# Mutating a nanobody against FliT

The target is the flagellar protein FliT from Alcaligenaceae.

Target sequence: MNTSVLGHYETIARISHRMLDEAQAKRWDQVLSLGEQYRQAVEVLRNQGVLSDNDREARRALISGILDDDARIRALIFPELERLGTLIGDLRHQRNVLQSYCKQSGHP

Starting nanobody, numbered sequentially along the chain: QVQLVESGGGLVQAGGSLRLSCAASGSISSNYIMGWYRQAPGKQRELVAAIFSFGLIVYADSVKGRFTLSRDNAKNTVYLQMNSLKPEDTAVYYCNVFDSRSYWGQGTQVTVSS

Predicted starting complex, target first:
Amino acid sequence: MNTSVLGHYETIARISHRMLDEAQAKRWDQVLSLGEQYRQAVEVLRNQGVLSDNDREARRALISGILDDDARIRALIFPELERLGTLIGDLRHQRNVLQSYCKQSGHP
Amino acid sequence: QVQLVESGGGLVQAGGSLRLSCAASGSISSNYIMGWYRQAPGKQRELVAAIFSFGLIVYADSVKGRFTLSRDNAKNTVYLQMNSLKPEDTAVYYCNVFDSRSYWGQGTQVTVSS
């Protein structure tokens, strides 16, 4: 039986992997929702005791997987956020130009 | 509706530092993304750094190790600490909050002289 601390690492690892799956599917609302679950799971871990020496290797493997998921999620998130911000910025700029043209014709 | 107020821009010599702040007011859900984009003259707006409500932070490769995004949840404020500034960091920096839709600040000019 894993300690309650090791079990919390396993829970965090499952959430991070689901976040990766949802990020790959570009379901950003799900990524945000799972991210809140992730934050809550990490908070529970902060309130737990120290792992025994017997659990160090298992913890190290779980942490490594969590960090790998984190790196992969960041790699997927960044270009999508950049694309969304660029697209929204472009559309806003185009709208502002059109609105300026309309104001030249006397429409506010 | 969400209003964003940026501050902290200005003129600085290469190698210098600036700290941008963006305070958000209005109704923000518990699930948001907040951060900074920048746009140099004649270029596309690019993501600089963003923080998710659950704490994940992402950075552009060009600013990693030099810029640090942080937040004060009590004030709904994010800060961008910009160190080791280079002339290529010169741009208008825009605060952004994504909360089902994007909200943008008016922008703050950062100019880095050689």

All structures and mutation effects here come from computation, not from experiment.

## The CDR2 tip and its neighbors

Round 1 tries F54R, which is predicted to diminish binding. The nanobody's Phe54, in CDR2, rests against FliT's Met19, Leu32 and Gly35, and with arginine the complex cannot be modelled reliably. Glycine leaves an open spot on a helix that a flat ring can cover, and a flexible, charged side chain is probably a poor substitute.

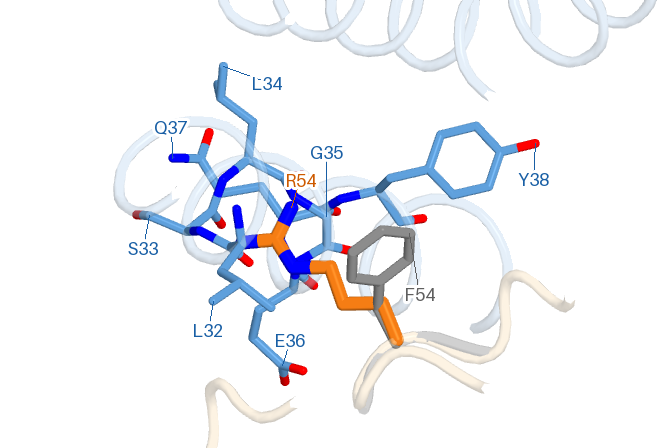
F54R overlaid on the earlier pose, with the old side chain gray, the new one orange and target residues, including Leu32 and Gly35, blue. Here and below, any dashes link polar atoms that lie close in one sampled model; the discussion ignores those that don't recur across predictions.

In round 2, F54P/L56H/F98Q also lowers predicted binding. It replaces three hydrophobic nanobody residues: Phe54, Leu56 against FliT's Arg74, and Phe98 in CDR3 against FliT's Leu84. No dependable pose emerges, and the blame cannot be assigned to any one mutation.

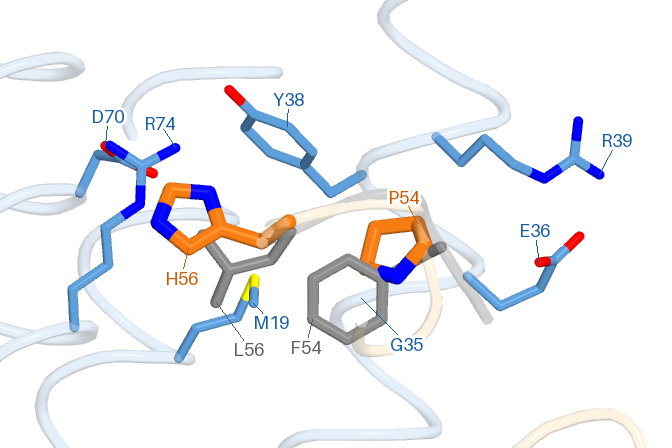
F54P and L56H overlaid on the earlier pose, near FliT's Met19, Gly35 and Arg74.

Round 3 makes L56V alone, and binding is predicted to diminish. The arginine that Leu56 touches on FliT has a hydrocarbon stem that offers useful packing surface. Valine, shorter and branched near the backbone, may not reach it, though the model is too uncertain to tell.

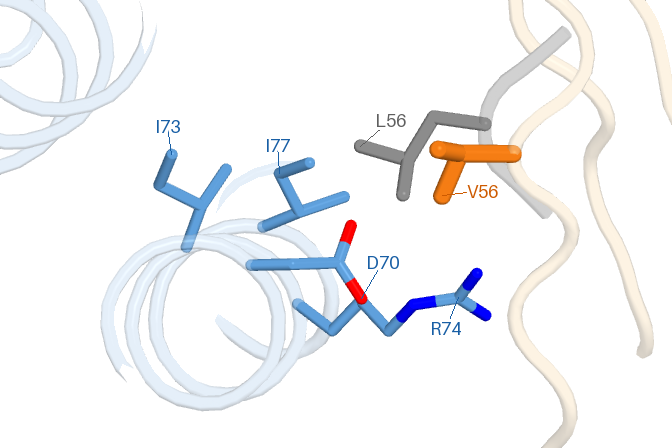
L56V beside FliT's Ile73, Arg74 and Ile77.

L56R, in round 4, is likewise predicted to diminish binding, and its placement on the target is unresolved. Arginine has ample reach but brings a positive charge toward FliT's Arg74, so repulsion is a plausible cause.

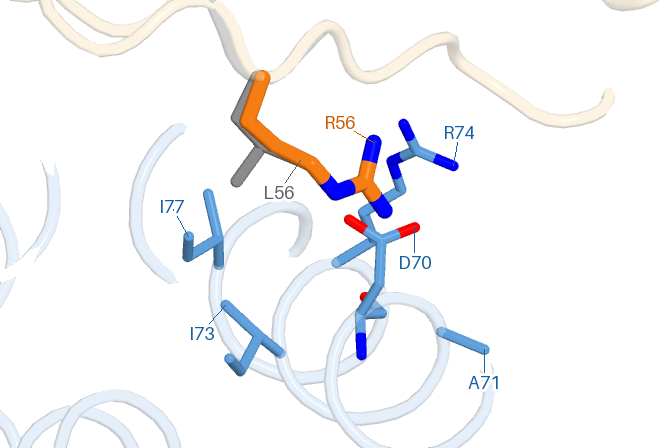
L56R overlaid on the earlier pose, near FliT's Asp70 and Arg74.

Round 5 moves to CDR1 with I33L, and predicted binding falls. The nanobody's Ile33 contacts both Leu32 and Leu81 of FliT, whereas the leucine variant has no trustworthy pose. The two isomers are similarly sized and hydrophobic, which suggests that shape matters here.

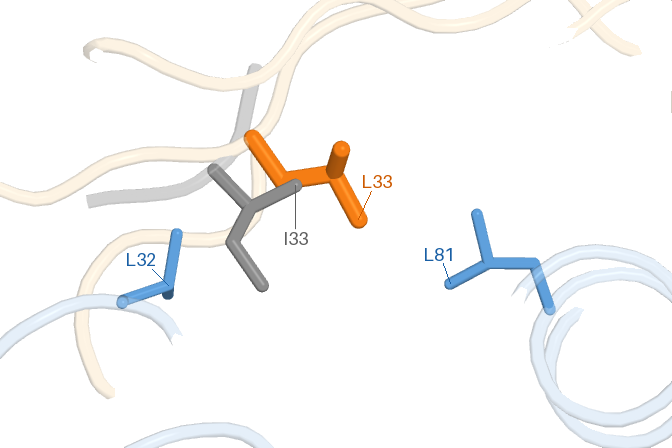
I33L with FliT's Leu32 and Leu81.

For round 6 the mutation is F54D, predicted to diminish binding. Aspartate gives up the ring that covers FliT's Met19, Leu32 and Gly35, and the docking becomes uncertain. Both charges have now fared poorly here, pointing to the loss of nonpolar surface as a shared cause.

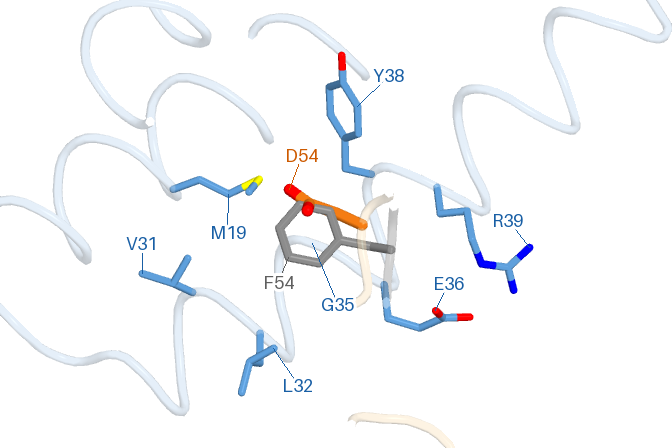
F54D overlaid on the earlier pose, near FliT's Met19, Leu32, Gly35 and Glu36.

Round 7 tests L56M, which is predicted to boost binding and becomes the working design. Methionine lies against FliT's Arg74 just as leucine does, so the contacts alone don't explain the gain. A long, unbranched, neutral chain may follow the arginine's stem more closely, which would also fit the valine and arginine results.

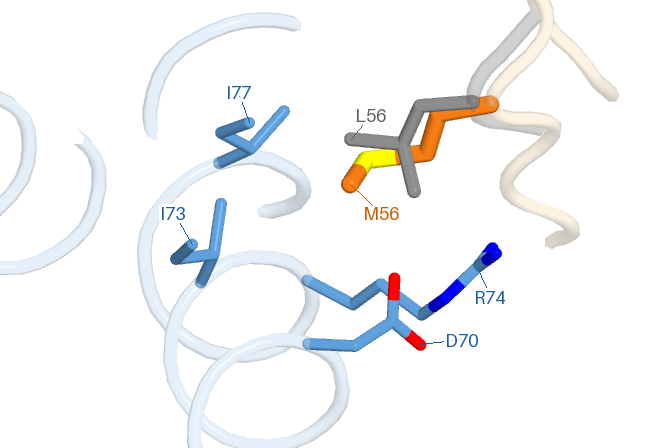
L56M beside FliT's Ile73, Arg74 and Ile77.

## Across the CDR loops

Round 8 combines N31I/F52L/I57D, and the predicted boost in binding makes this the new working design. The nanobody's Ile31 meets FliT's Leu32 as asparagine did, but with a nonpolar side chain. Leu52 keeps the target's Leu32 and Ile77 while giving up Leu81. Asp57 retains the backbone hydrogen bond to FliT's Arg74 and adds a salt bridge to it. Any of the three could contribute.

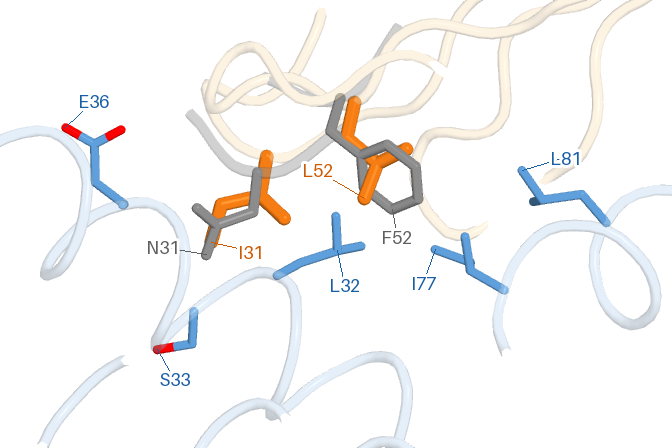
F52L and N31I with FliT's Leu32, Ser33, Ile77 and Leu81.

With F54T/M56I/S100Y in round 9, binding is predicted to diminish sharply. The smaller Thr54 still reaches FliT's Leu32 and Gly35 but loses Met19. Met56, which by now touches the target's Ile73 as well as Arg74, becomes an isoleucine touching Arg74 and Ile77. Tyr100 in CDR3 only grazes FliT's Gln99, where serine had no lasting contact.

The whole nanobody also shifts. Its Ile33 leaves FliT's Leu32, and its Arg45 and Leu47 lose backbone hydrogen bonds to the target's Thr86 and Glu82. New packing between Arg45 and FliT's Ile88 evidently does not compensate.

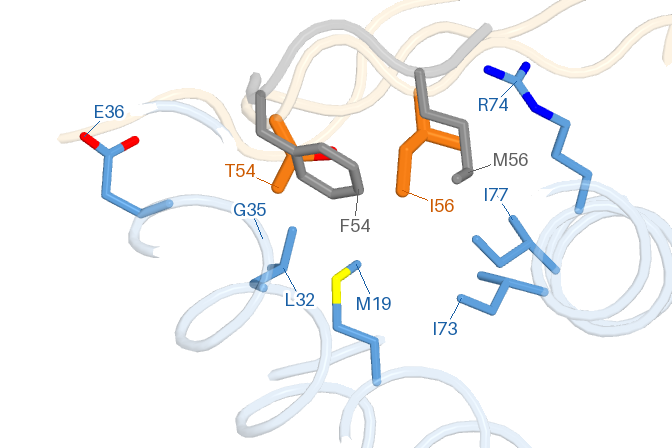
F54T and M56I with FliT's Met19, Leu32, Gly35, Ile73, Arg74 and Ile77.

## Facing FliT's Phe78 and Leu81

Round 10 introduces A50L, and a large drop in binding is predicted. The nanobody's Ala50, at the start of CDR2, only brushes FliT's Leu81, and the leucine variant cannot be placed with confidence. A light contact need not mean spare room: the larger side chain may crowd the target or neighboring nanobody residues.

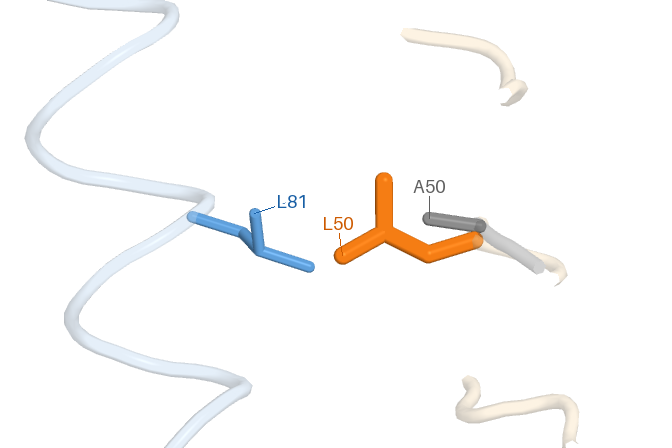
A50L overlaid on the earlier pose, near FliT's Leu81.

Y59W, in round 11, leaves predicted binding essentially unchanged and is not kept. Tyrosine and tryptophan both just skim FliT's Phe78. The pose moves, but the larger ring finds no substantial packing.

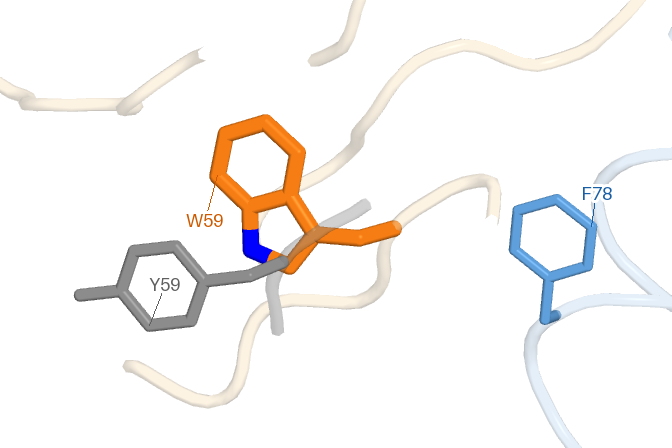
Y59W beside FliT's Phe78.

## Along CDR2 and the flanking loops

Round 12 brings M34R/F54Y/D57I, which is predicted to boost binding and is carried forward as the working design. Tyr54 covers the same FliT residues as phenylalanine: Met19, Leu32 and Gly35. Restoring Ile57 removes the salt bridge to the target's Arg74 but preserves the backbone hydrogen bond, so that charge pair appears dispensable. Neither methionine nor arginine at nanobody position 34 makes steady contact with FliT. Elsewhere, the nanobody's Ile31 picks up the target's Ser33. These modest contact changes don't reveal which mutation is responsible.

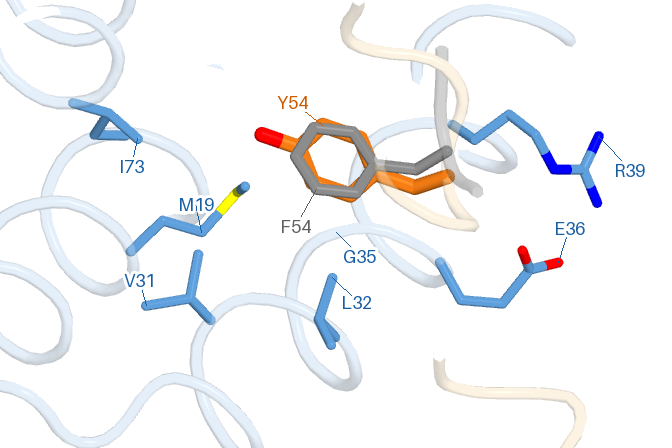
F54Y with FliT's Met19, Leu32, Gly35 and Glu36.

In round 13, V58Y is predicted to diminish binding greatly. The nanobody's Val58 sits against FliT's Arg74 and Phe78, and tyrosine leaves no convincing bound arrangement. The likely problem is bulk at a site that a compact side chain already fills.

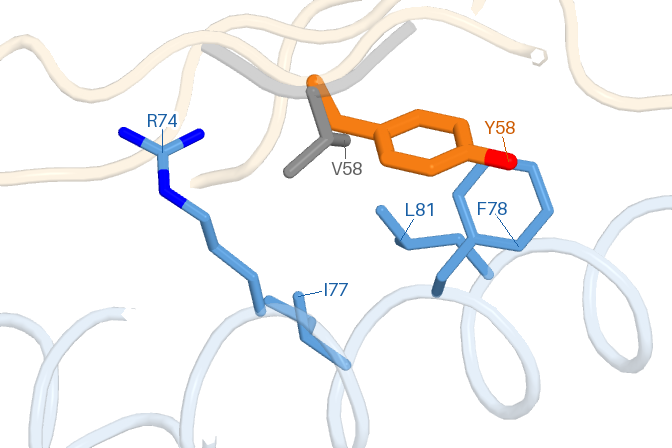
V58Y overlaid on the earlier pose, near FliT's Arg74 and Phe78.

Round 14 tries Y54F/I57V/S102G, and predicted binding goes down. Phe54 keeps the same three target partners as tyrosine, and Val57 keeps the backbone bond to FliT's Arg74. Gly102 in CDR3 loses serine's faint contact with the target's Leu84. The nanobody's Phe98 gains FliT's Ile88, but its Ile31 and Tyr37 lose their packing against Ser33 and Leu81, respectively. This is consistent with a preference for Tyr54, although the other two mutations could equally account for it.

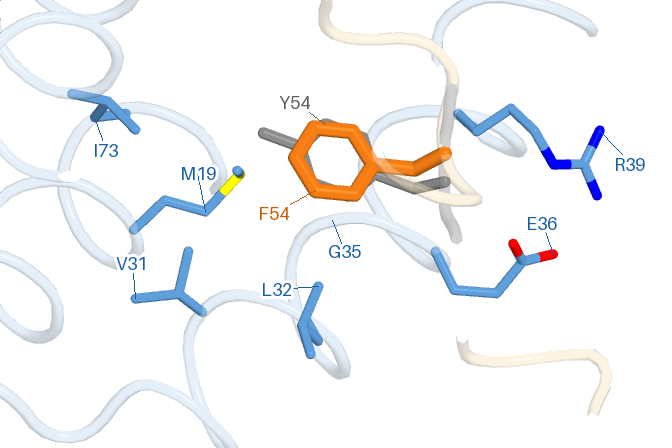
Y54F with FliT's Met19, Leu32, Gly35 and Glu36.

## Around FliT's Leu32 and Ile77

Round 15, I33Y/L52F/Y59D, is predicted to diminish binding by a wide margin, and the pose is poorly defined. The nanobody's Ile33 and Leu52 both contact FliT's Leu32, so two rings there could crowd each other. Phe52 is accommodated in the starting design, but with different neighbors. Asp59 also puts a charge where tyrosine lightly touched the target's Phe78.

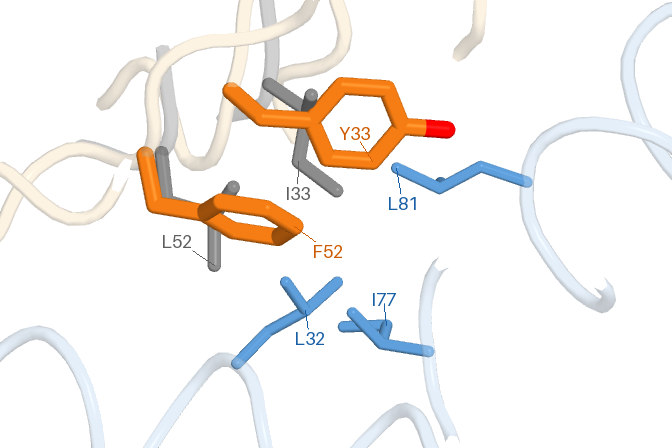
L52F and I33Y with FliT's Leu32, Ile77 and Leu81.

A steep loss of binding is also predicted for L52A/Y54R/Y59R in round 16, with no reliable model of the complex. Alanine is probably too short to span FliT's Leu32 and Ile77 as Leu52 does. Arg54 repeats the ring-to-charge swap of round 1, and Arg59 adds another charge near the target's Phe78. Their separate costs are unknown.

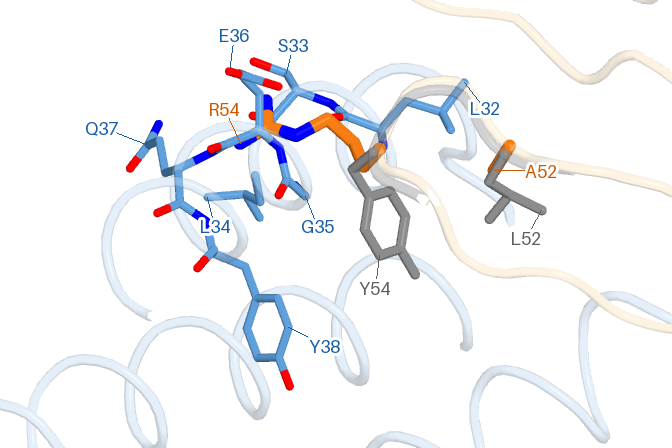
Y54R and L52A overlaid on the earlier pose, near FliT's Leu32, Gly35 and Glu36.

Round 17 makes A50G/L52F/Y59A, which is predicted to diminish binding severely. The mutations trim the side chains that lightly touch FliT's Leu81 and Phe78, and enlarge the one against its Leu32 and Ile77. Glycine may also loosen the base of CDR2, but the docking is too uncertain to single out a cause.

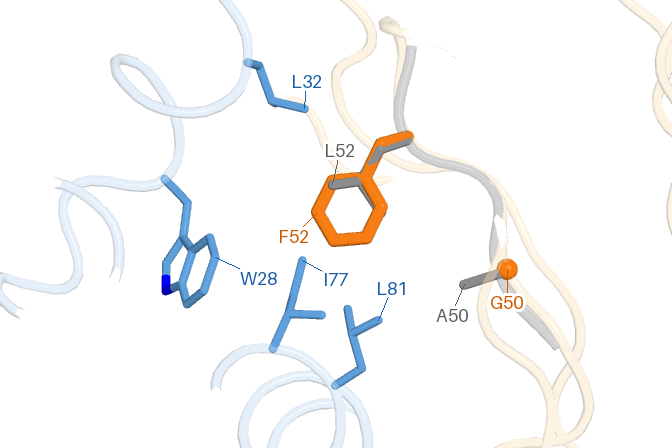
L52F and A50G overlaid on the earlier pose, near FliT's Leu32, Ile77 and Leu81.

In round 18, L52I alone brings a large fall in predicted binding. Leu52 bridges FliT's Leu32 and Ile77, while the isoleucine variant settles into no credible pose. Leucine and phenylalanine both branch farther from the backbone, so isoleucine's early branch may distort the loop or miss those contacts.

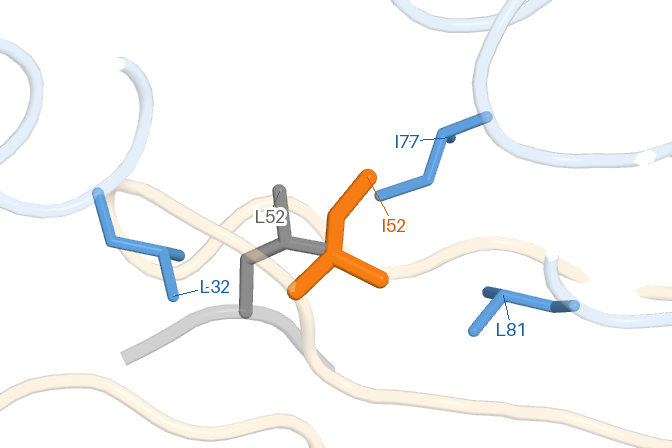
L52I overlaid on the earlier pose, near FliT's Leu32, Ile77 and Leu81.

## The whole interface

The best design overall is the working design from round 12, which differs from the start by N31I/M34R/F52L/F54Y/L56M. It is predicted to bind far better than the starting nanobody, and its interface is modelled with confidence.

Final sequence: QVQLVESGGGLVQAGGSLRLSCAASGSISSIYIRGWYRQAPGKQRELVAAILSYGMIVYADSVKGRFTLSRDNAKNTVYLQMNSLKPEDTAVYYCNVFDSRSYWGQGTQVTVSS

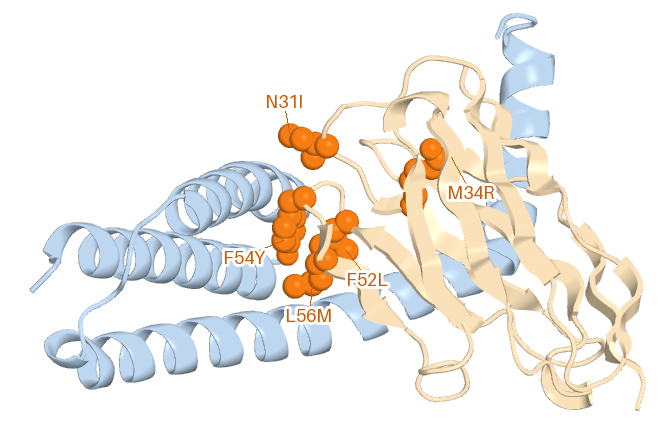
The final complex, with FliT pale blue, the nanobody pale orange and side chains that differ from the start as orange spheres.

The predictions favor closely fitted, mostly hydrophobic side chains against FliT's helices. Around the target's Leu32, that means Ile31, Ile33 and Leu52 on the nanobody, with the latter two also reaching FliT's Leu81 and Ile77, respectively. Position 54 suits an aromatic ring over the target's Met19, Leu32 and Gly35. At FliT's Arg74, the preferred partners are the flexible Met56, the compact Val58 and a backbone hydrogen bond from position 57, with no salt bridge required.

The framework, unmutated throughout, carries the rest of the modelled interface. The nanobody's Leu47 and Ala60 meet FliT's Phe78, its Tyr37 hydrogen-bonds to the backbone of the target's Leu81, and the Leu47 backbone bonds to the target's Glu82. The nanobody's Arg45 and Trp104 cover FliT's Gly85 and Ile88.

The predictions argue against either charge at nanobody position 54, a short or positive side chain at 56, and extra bulk at 50 or 58. Even swapping leucine and isoleucine at 33 or 52 is disfavored, so a side chain's shape appears to count along with its hydrophobicity.